# Nanobody mutations at a helical surface of an ArsR family regulator

The nanobody covers a mostly helical surface of an ArsR family transcriptional regulator from Cupriavidus, where leucines and alanines form a nonpolar patch beside acidic glutamates. All structures and binding effects described here are computed, and however reasonable they look, none has been measured.

Target sequence: MADDDNQSDDSNRNEDADDDLDPVLGAILQTLWDHTRSVAAQPEAAAKDLSLARLSKRASVQMSVLRRMLTQLSEADLVVTAMEEDGRGTARLTEEGEALCGQLFGEGEEGQDNQTVH

Starting nanobody: QVQLVESGGGVVQPGRSLRLSCAASGFNSIPITMGWYRQAPGKQRELVARIAVLAGRINYADSVKGRFTISRDNSKNTMYLQMNSLKPEDTAVYYCAALTLSRSGYLSTHWGQGTQVTVSS

Modelled complex:
Amino acid sequence: MADDDNQSDDSNRNEDADDDLDPVLGAILQTLWDHTRSVAAQPEAAAKDLSLARLSKRASVQMSVLRRMLTQLSEADLVVTAMEEDGRGTARLTEEGEALCGQLFGEGEEGQDNQTVH
Amino acid sequence: QVQLVESGGGVVQPGRSLRLSCAASGFNSIPITMGWYRQAPGKQRELVARIAVLAGRINYADSVKGRFTISRDNSKNTMYLQMNSLKPEDTAVYYCAALTLSRSGYLSTHWGQGTQVTVSS
């Protein structure tokens, strides 16, 4: 029996609704996005793939949680992961992952062009 | 709630074509990928074709490259699979699937009910 979402009165649902991304997922995606932008700024100097150790540290996410989330993101075609036999690994955003992060964290759409006042 | 409804399946002779459609509705979420999967009797479900909704990248299974084409009509929330040069090996139930990111941050995969494609003489 699907009570398709939205049949509840909208007014209750909209008020103060928290649309923010899950914090752990958000931290992982933000960190990968920051790395992607860093590589884009200096494409000849930086590795495209970010080590899982750096990702775990920068996102402040425990490695076991990180690996579970990366598996989900990889299944969703949002990241590419590579795992070494010694347990080390790397990750990067796919093109779809970059597009998603641009929607989630990007800024260029609103205030950029029409901000003539201060 | 996302609902996916496939249509266009049927029985055809080898070498002929079919076009599958997947009408999607109820998106309260960001669609991330959409695609077609198929499952033949006694076999595991396999990816046929996938399109990244945001970036536009398309991926095909090797077995269908050059014969099948996935496309999407942005204005209608409808995805298509054009299947040319059909072979008996393409016989399967074909499923439409969408991966979405909800407003609360969950990734969810949604499946249609499937449409039968049978290629036989």

Residues are numbered sequentially along each chain, not by an antibody scheme. In the starting model, CDR1 residues I30 and I32 rest on target L100, and I32 also meets target L78. CDR2 lies across target E96, while CDR3 residues L99 and L101 touch target A76 and L100, respectively. Each trial makes one mutation in the reference, the best design up to that point, and is compared with it.

## The contact with target A76 and the CDR2 loop

Trial 1 makes L99I in CDR3, where the leucine lies against target A76. The variant comes out ahead in the prediction and becomes the reference. Isoleucine touches the same alanine, so the contacts do not explain the gain, although branching closer to the backbone may suit the loop in this pose.

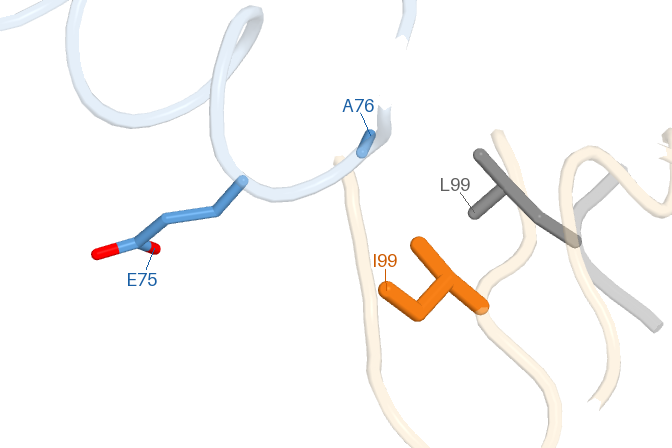
L99I beside target E75 and A76, with the old side chain in gray, the new one in orange and target residues in blue. These views use one predicted model apiece and draw its polar contacts as dashes; only those that persist from model to model count as bonds in the text.

Trial 2 introduces L54K in CDR2. The leucine sits against target E96, A99 and L100, and its backbone hydrogen-bonds to E96. The mutation is predicted to be severely damaging and is dropped. The variant has no reliable placement on the target. Lysine could in principle pair with the glutamate, but the neighboring alanine and leucine probably call for a nonpolar partner.

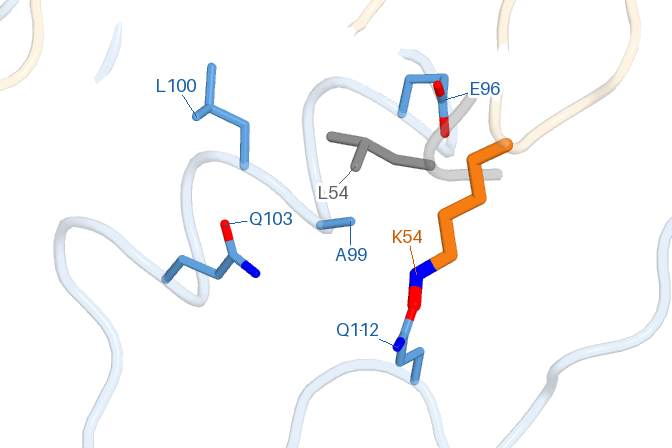
L54K with target E96, A99, L100, Q103 and Q112.

In trial 3, T33K replaces a CDR1 threonine that touches target A76. The result is a poorer predicted binder, and the threonine stays. The lysine forms a salt bridge with target D77, and the pose shifts, adding a backbone hydrogen bond between binder R103 and target D22. However, binder I32 leaves target L100, and binder L101 leaves target L100 and L104. The new polar bonds apparently do not repay the lost hydrophobic packing.

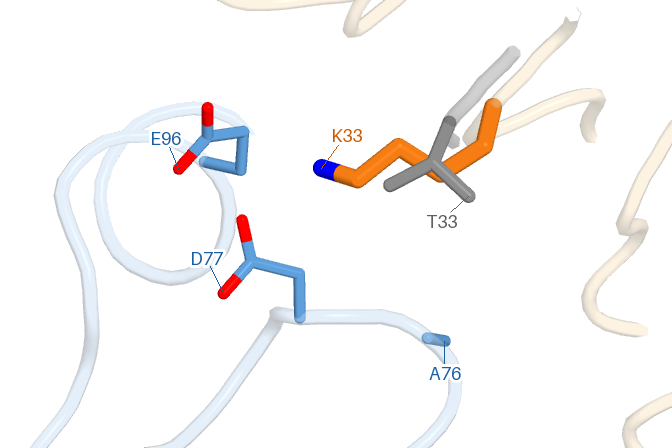
T33K with target A76, D77 and E96.

Trial 4 tests L54F at the CDR2 leucine that contacts target E96, A99 and L100. It falls far behind the reference in the prediction, and its pose is too uncertain for contacts to be assigned. Since phenylalanine is also hydrophobic, the site seems to select for size and shape as well, and a rigid ring may not fit.

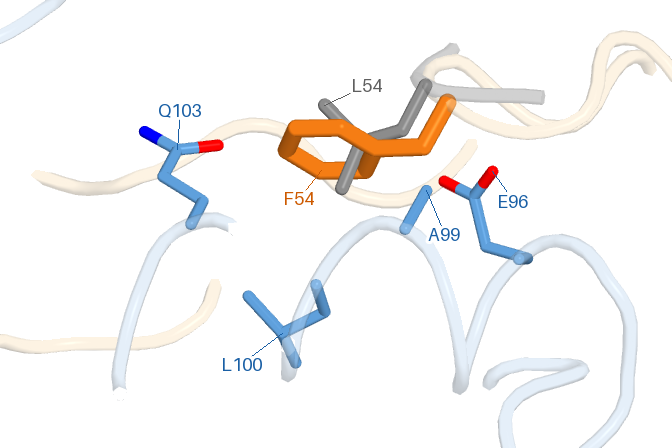
L54F, overlaid on the earlier design's pose, with target E96, A99, L100 and Q103.

Trial 5 makes V53K next door, where the valine engages target E96 through a backbone hydrogen bond. This change is expected to hurt greatly and is not kept. No dependable pose emerges. Lysine has the same backbone atoms, so the harm may be indirect, with a long, charged side chain disturbing the loop that presents them.

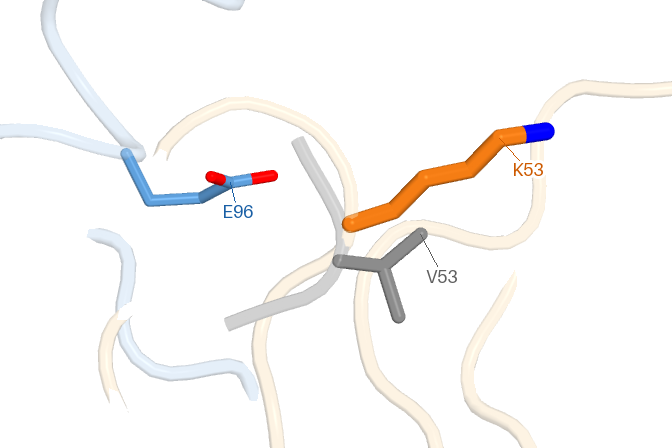
V53K beside target E96.

Trial 6, V53T, gives the same valine, backbone-bonded to target E96, a polar replacement. The mutation is predicted to be tolerated, with about the same result, and the reference keeps valine. The bond to target E96 survives, probably because threonine has nearly the shape of valine. Elsewhere, binder T33 and G105 gain hydrogen bonds to the backbones of target A76 and D22, and binder R57 pairs with target D77. These gains may be offset as binder I32 loses target L100 and binder L101 loses target L100 and L104.

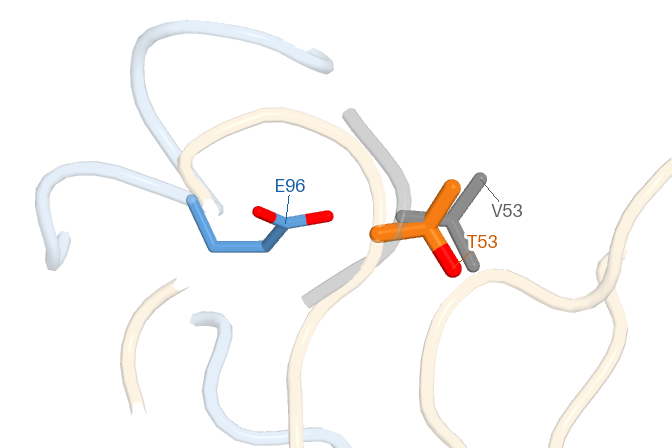
V53T beside target E96.

Trial 7 applies A55G to a CDR2 alanine that touches target E95 and bonds through its backbone to target E96. The variant is a much poorer predicted binder and cannot be placed with confidence. Glycine removes the methyl group and frees the backbone, either of which could loosen the loop's hold on the glutamates.

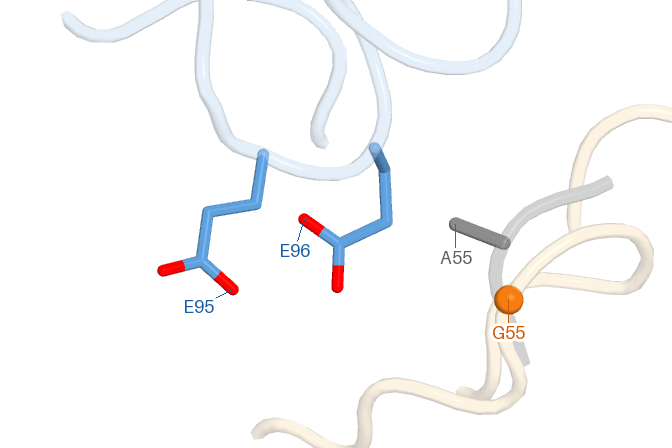
A55G with target E95 and E96.

In trial 8, A55Q puts a longer, polar side chain at that contact with target E95 and E96. It comes out far behind in the prediction, so alanine is retained. The pose is again unresolved. Taken with glycine, this suggests that the position needs a residue small enough to fit but less flexible than glycine.

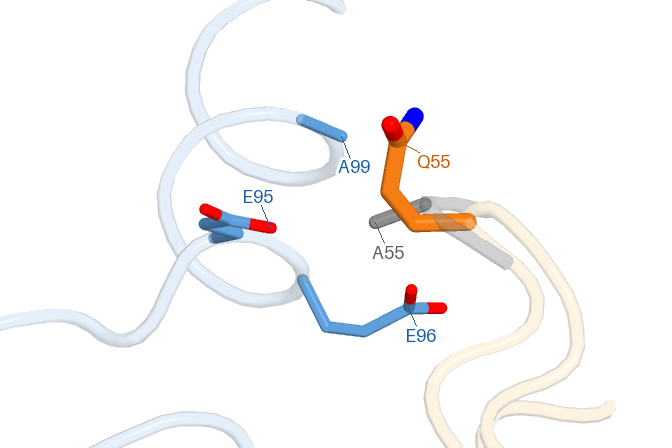
A55Q with target E95, E96 and A99.

## CDR1 and the target's leucine patch

Trial 9 makes T33R at the threonine resting on target A76. The mutation is predicted to be highly damaging and is discarded. There is no trustworthy pose to inspect. Both lysine and arginine do worse than threonine here, which suggests that a compact residue suits the site better than a long cation, despite the nearby target D77.

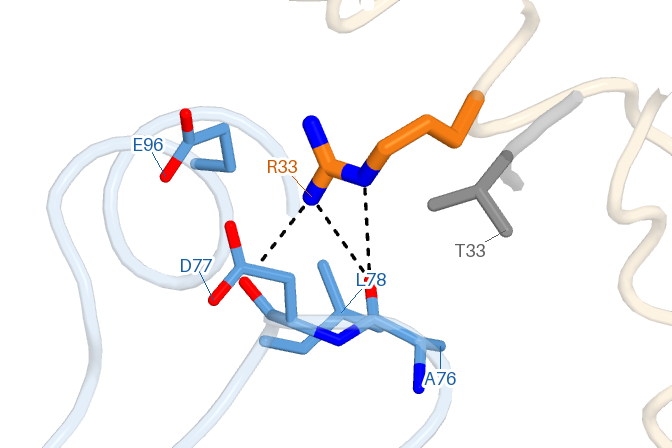
T33R with target A76, D77, L78 and E96.

Trial 10 introduces L101I in CDR3, where the leucine contacts target L100 and L104. The change is expected to hurt, and leucine remains. Isoleucine keeps target L100 but no longer reaches L104. The two side chains are equal in size, so the position of the branch probably determines how much of the patch is covered.

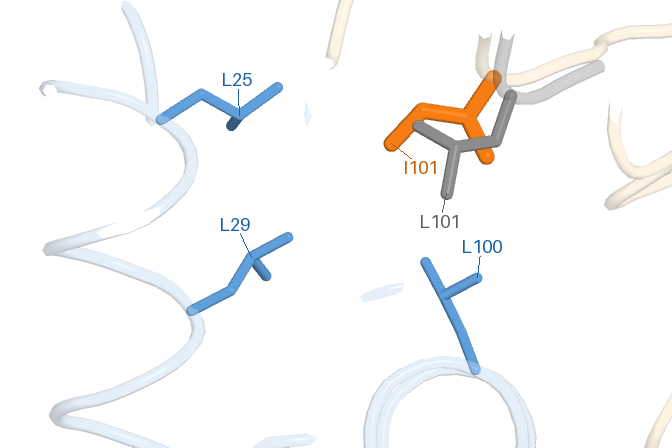
L101I, with the old binder overlaid on the new pose, near target L25, L29 and L100.

Trial 11 tests P31H at a CDR1 proline that has no lasting contact with the target. The variant is a better predicted binder and becomes the reference, now carrying L99I and P31H. Histidine makes no consistent contact either, so the interface offers no direct explanation. Removing the proline's backbone constraint may let CDR1 settle more favorably.

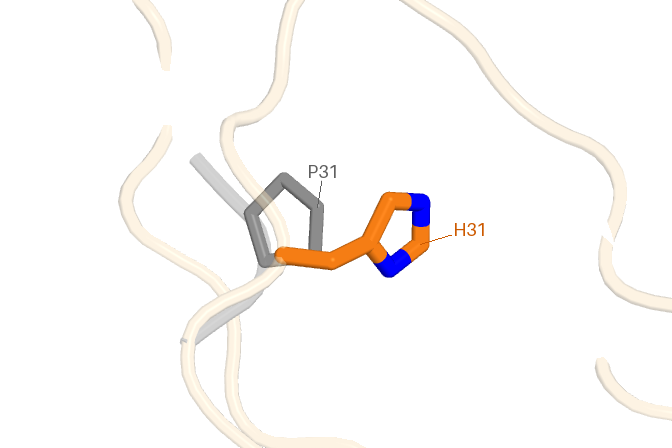
P31H, with the old binder overlaid on the new pose and no target residue near enough to draw.

## CDR3 along the helix bearing target Q72 and A76

Trial 12 makes L107N, exchanging a CDR3 leucine that lies against target Q72, L73, A76 and L78 for a small amide. The mutation is predicted to be advantageous and is carried forward. Asparagine forms hydrogen bonds with target Q72, one using its own backbone and one using the target's. The pose shifts: binder I30 moves from target L100 to L21, and binder I32 loses target A76 and L78. Binder H31 now touches target L78 and hydrogen-bonds to E96. Directional bonds may position CDR3 better than the leucine's packing does, though the wider rearrangement could also contribute.

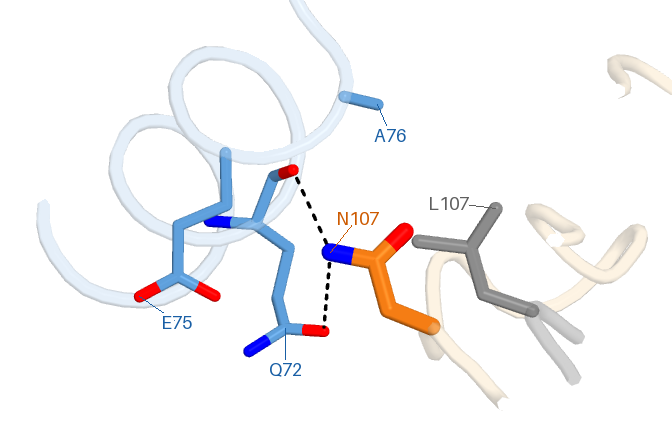
L107N, with the old binder overlaid on the new pose, beside target Q72, E75 and A76.

Trial 13, I99L, restores the starting residue at a position where isoleucine now has no stable target contact. The variant comes out ahead in the prediction and is the new reference, retaining P31H and L107N. Leucine regains contact with target A76, and binder N107 adds a hydrogen bond to target E75. The preference seen in trial 1 is thus reversed, probably because the shifted pose changes which isomer can reach the alanine.

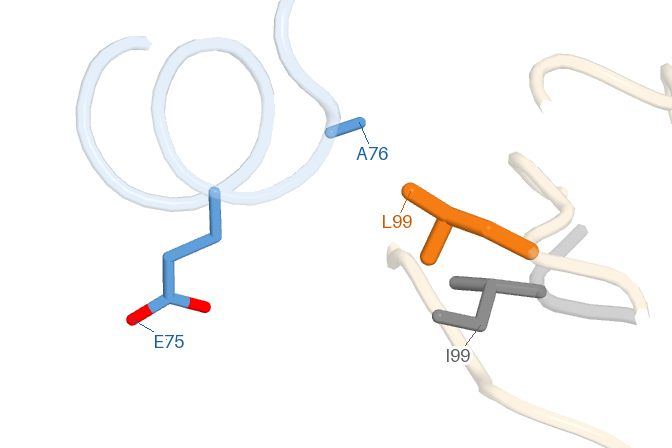
I99L with target E75 and A76.

In trial 14, G105M adds a side chain to a CDR3 glycine that only grazes target L25 and Q72. This is expected to hurt badly, and glycine is kept. Methionine makes only marginal contact with target L25, while the pose shifts, separating binder A55 from its packing against target E96 and breaking the bond from binder N107 to target E75. The loop may need glycine's small size or the backbone angles it permits.

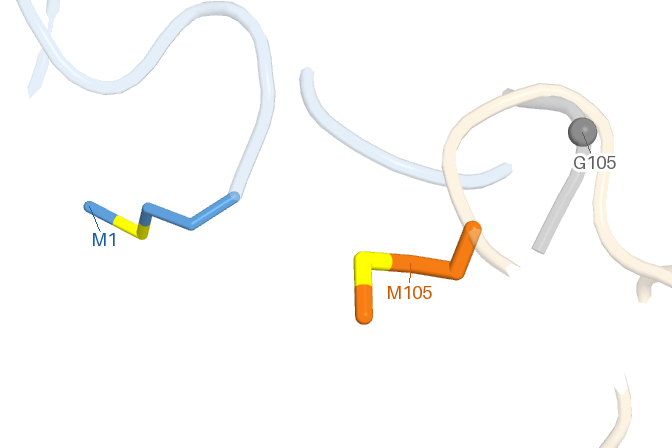
G105M, with the old binder overlaid on the new pose, near target M1.

## CDR2 and CDR3 across the helical face

Trial 15 applies L54K to the current reference, in which the leucine still contacts target E96, A99 and L100 and keeps its backbone bond to E96. The variant is a far poorer predicted binder. Lysine merely brushes target E96, and the pose shifts, taking binder A55 off target E95 and binder R103 off target D20. Together with trials 2 and 4, this suggests that a well-fitted leucine anchors CDR2 in both backgrounds.

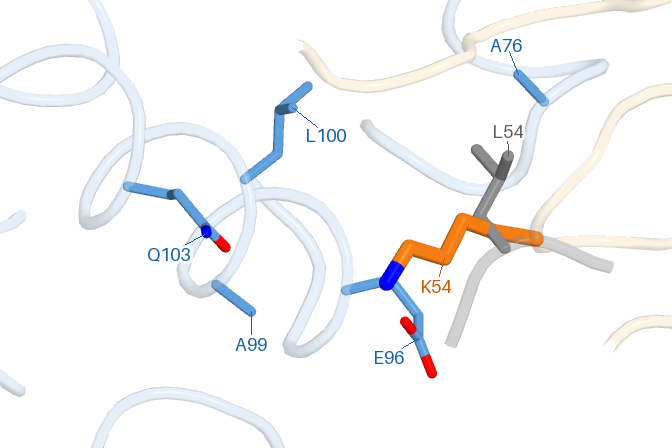
L54K with target A76, E96, A99, L100 and Q103.

Trial 16 makes L101M at a CDR3 leucine that now rests on target L73. The mutation is predicted to be strongly damaging and is not adopted. Methionine retains target L73 and also reaches L78, so the contacts do not account for the loss. Its flexibility may carry a cost, and the isoleucine result likewise points to a preference for leucine's particular shape.

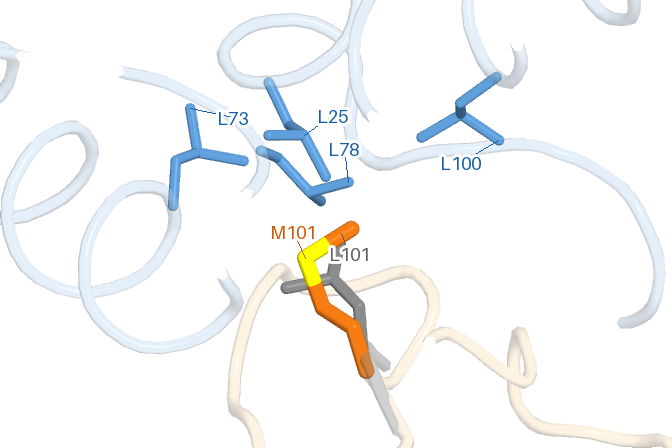
L101M with target L25, L73, L78 and L100.

Trial 17, N107L, returns the starting leucine to the position where asparagine hydrogen-bonds with target Q72 and E75. It comes out far behind in the prediction, and asparagine stays. Leucine touches target L78 but makes none of those bonds. As the pose shifts, binder I32 gains target L100, while binder R103 loses target D20 and L21 and its backbone bond to D22. This supports the inference that asparagine holds CDR3 in a position from which it also reaches the target's acidic loop.

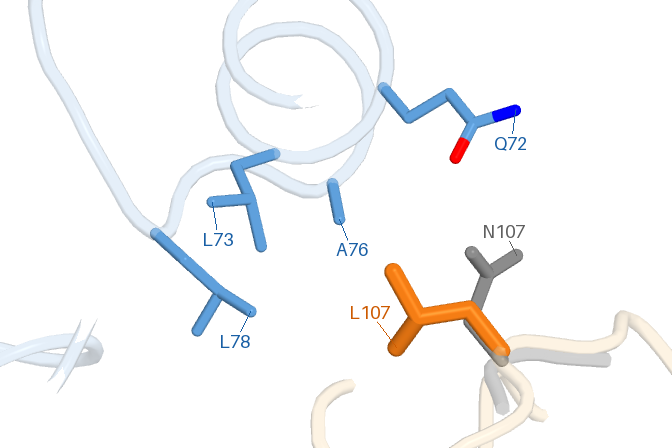
N107L, with the old binder overlaid on the new pose, beside target Q72, L73, A76 and L78.

Trial 18 tests L99F at the leucine that touches target A76. The variant is a poorer predicted binder, leaving the reference unchanged. Phenylalanine finds no persistent target contact. Binder N107 gains packing against target Q72, but binder A55 and R103 lose theirs against target E96 and L21. The ring is probably too bulky for a site where each of the aliphatic isomers can be favored, depending on the pose.

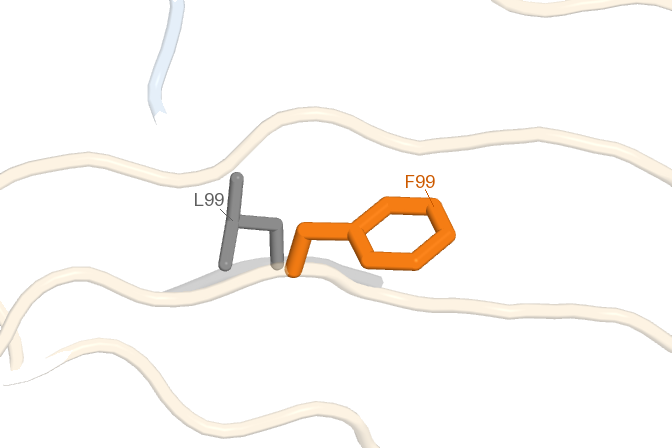
L99F, with the old binder overlaid on the new pose and no target residue near enough to draw.

## The complete interface

The best design is the reference established in trial 13. It differs from the start by P31H and L107N, since position 99 has returned to leucine. It is a far better predicted binder than the starting nanobody, and its interface is modelled with confidence.

Final nanobody: QVQLVESGGGVVQPGRSLRLSCAASGFNSIHITMGWYRQAPGKQRELVARIAVLAGRINYADSVKGRFTISRDNSKNTMYLQMNSLKPEDTAVYYCAALTLSRSGYNSTHWGQGTQVTVSS

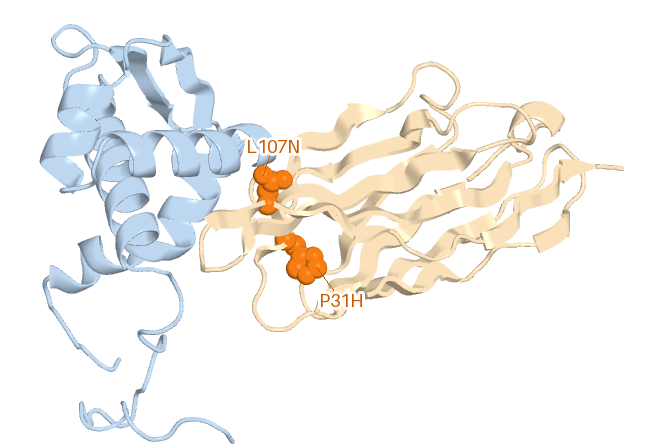
The whole final complex, with the target in pale blue, the binder in pale orange and the side chains changed by P31H and L107N as orange spheres.

The predictions favor a CDR2 whose backbone at positions 53 to 55 hydrogen-bonds to target E96, with binder R57 forming a salt bridge to target E95 in the final model. Binder position 53 accepts a small branched residue, valine or threonine. Position 54 does best with leucine against target A99 and L100, and position 55 with alanine. In CDR1, binder I30 and I32, neither of them varied, cover target L100 and L78 in the final model. Histidine is preferred to proline at position 31, and threonine to long cations at position 33.

In CDR3, the predictions favor asparagine at position 107 for its hydrogen bonds to target Q72 and E75, glycine at 105, and leucine at 101 against target L73. Binder position 99 needs an aliphatic side chain that reaches target A76, which in the final pose means leucine. Binder R103 extends the interface to target D20, L21 and D22, and binder Y106 to target R68 and Q72.

The changes to avoid are lysine at binder positions 33, 53 and 54 and arginine at 33, even though the target surface is acidic. The predictions also disfavor phenylalanine at 54 or 99, glycine or glutamine at 55, isoleucine or methionine at 101, methionine at 105 and a return to leucine at 107. Overall, they favor closely fitted aliphatic side chains on the nonpolar patch and well-placed hydrogen bonds around its edge.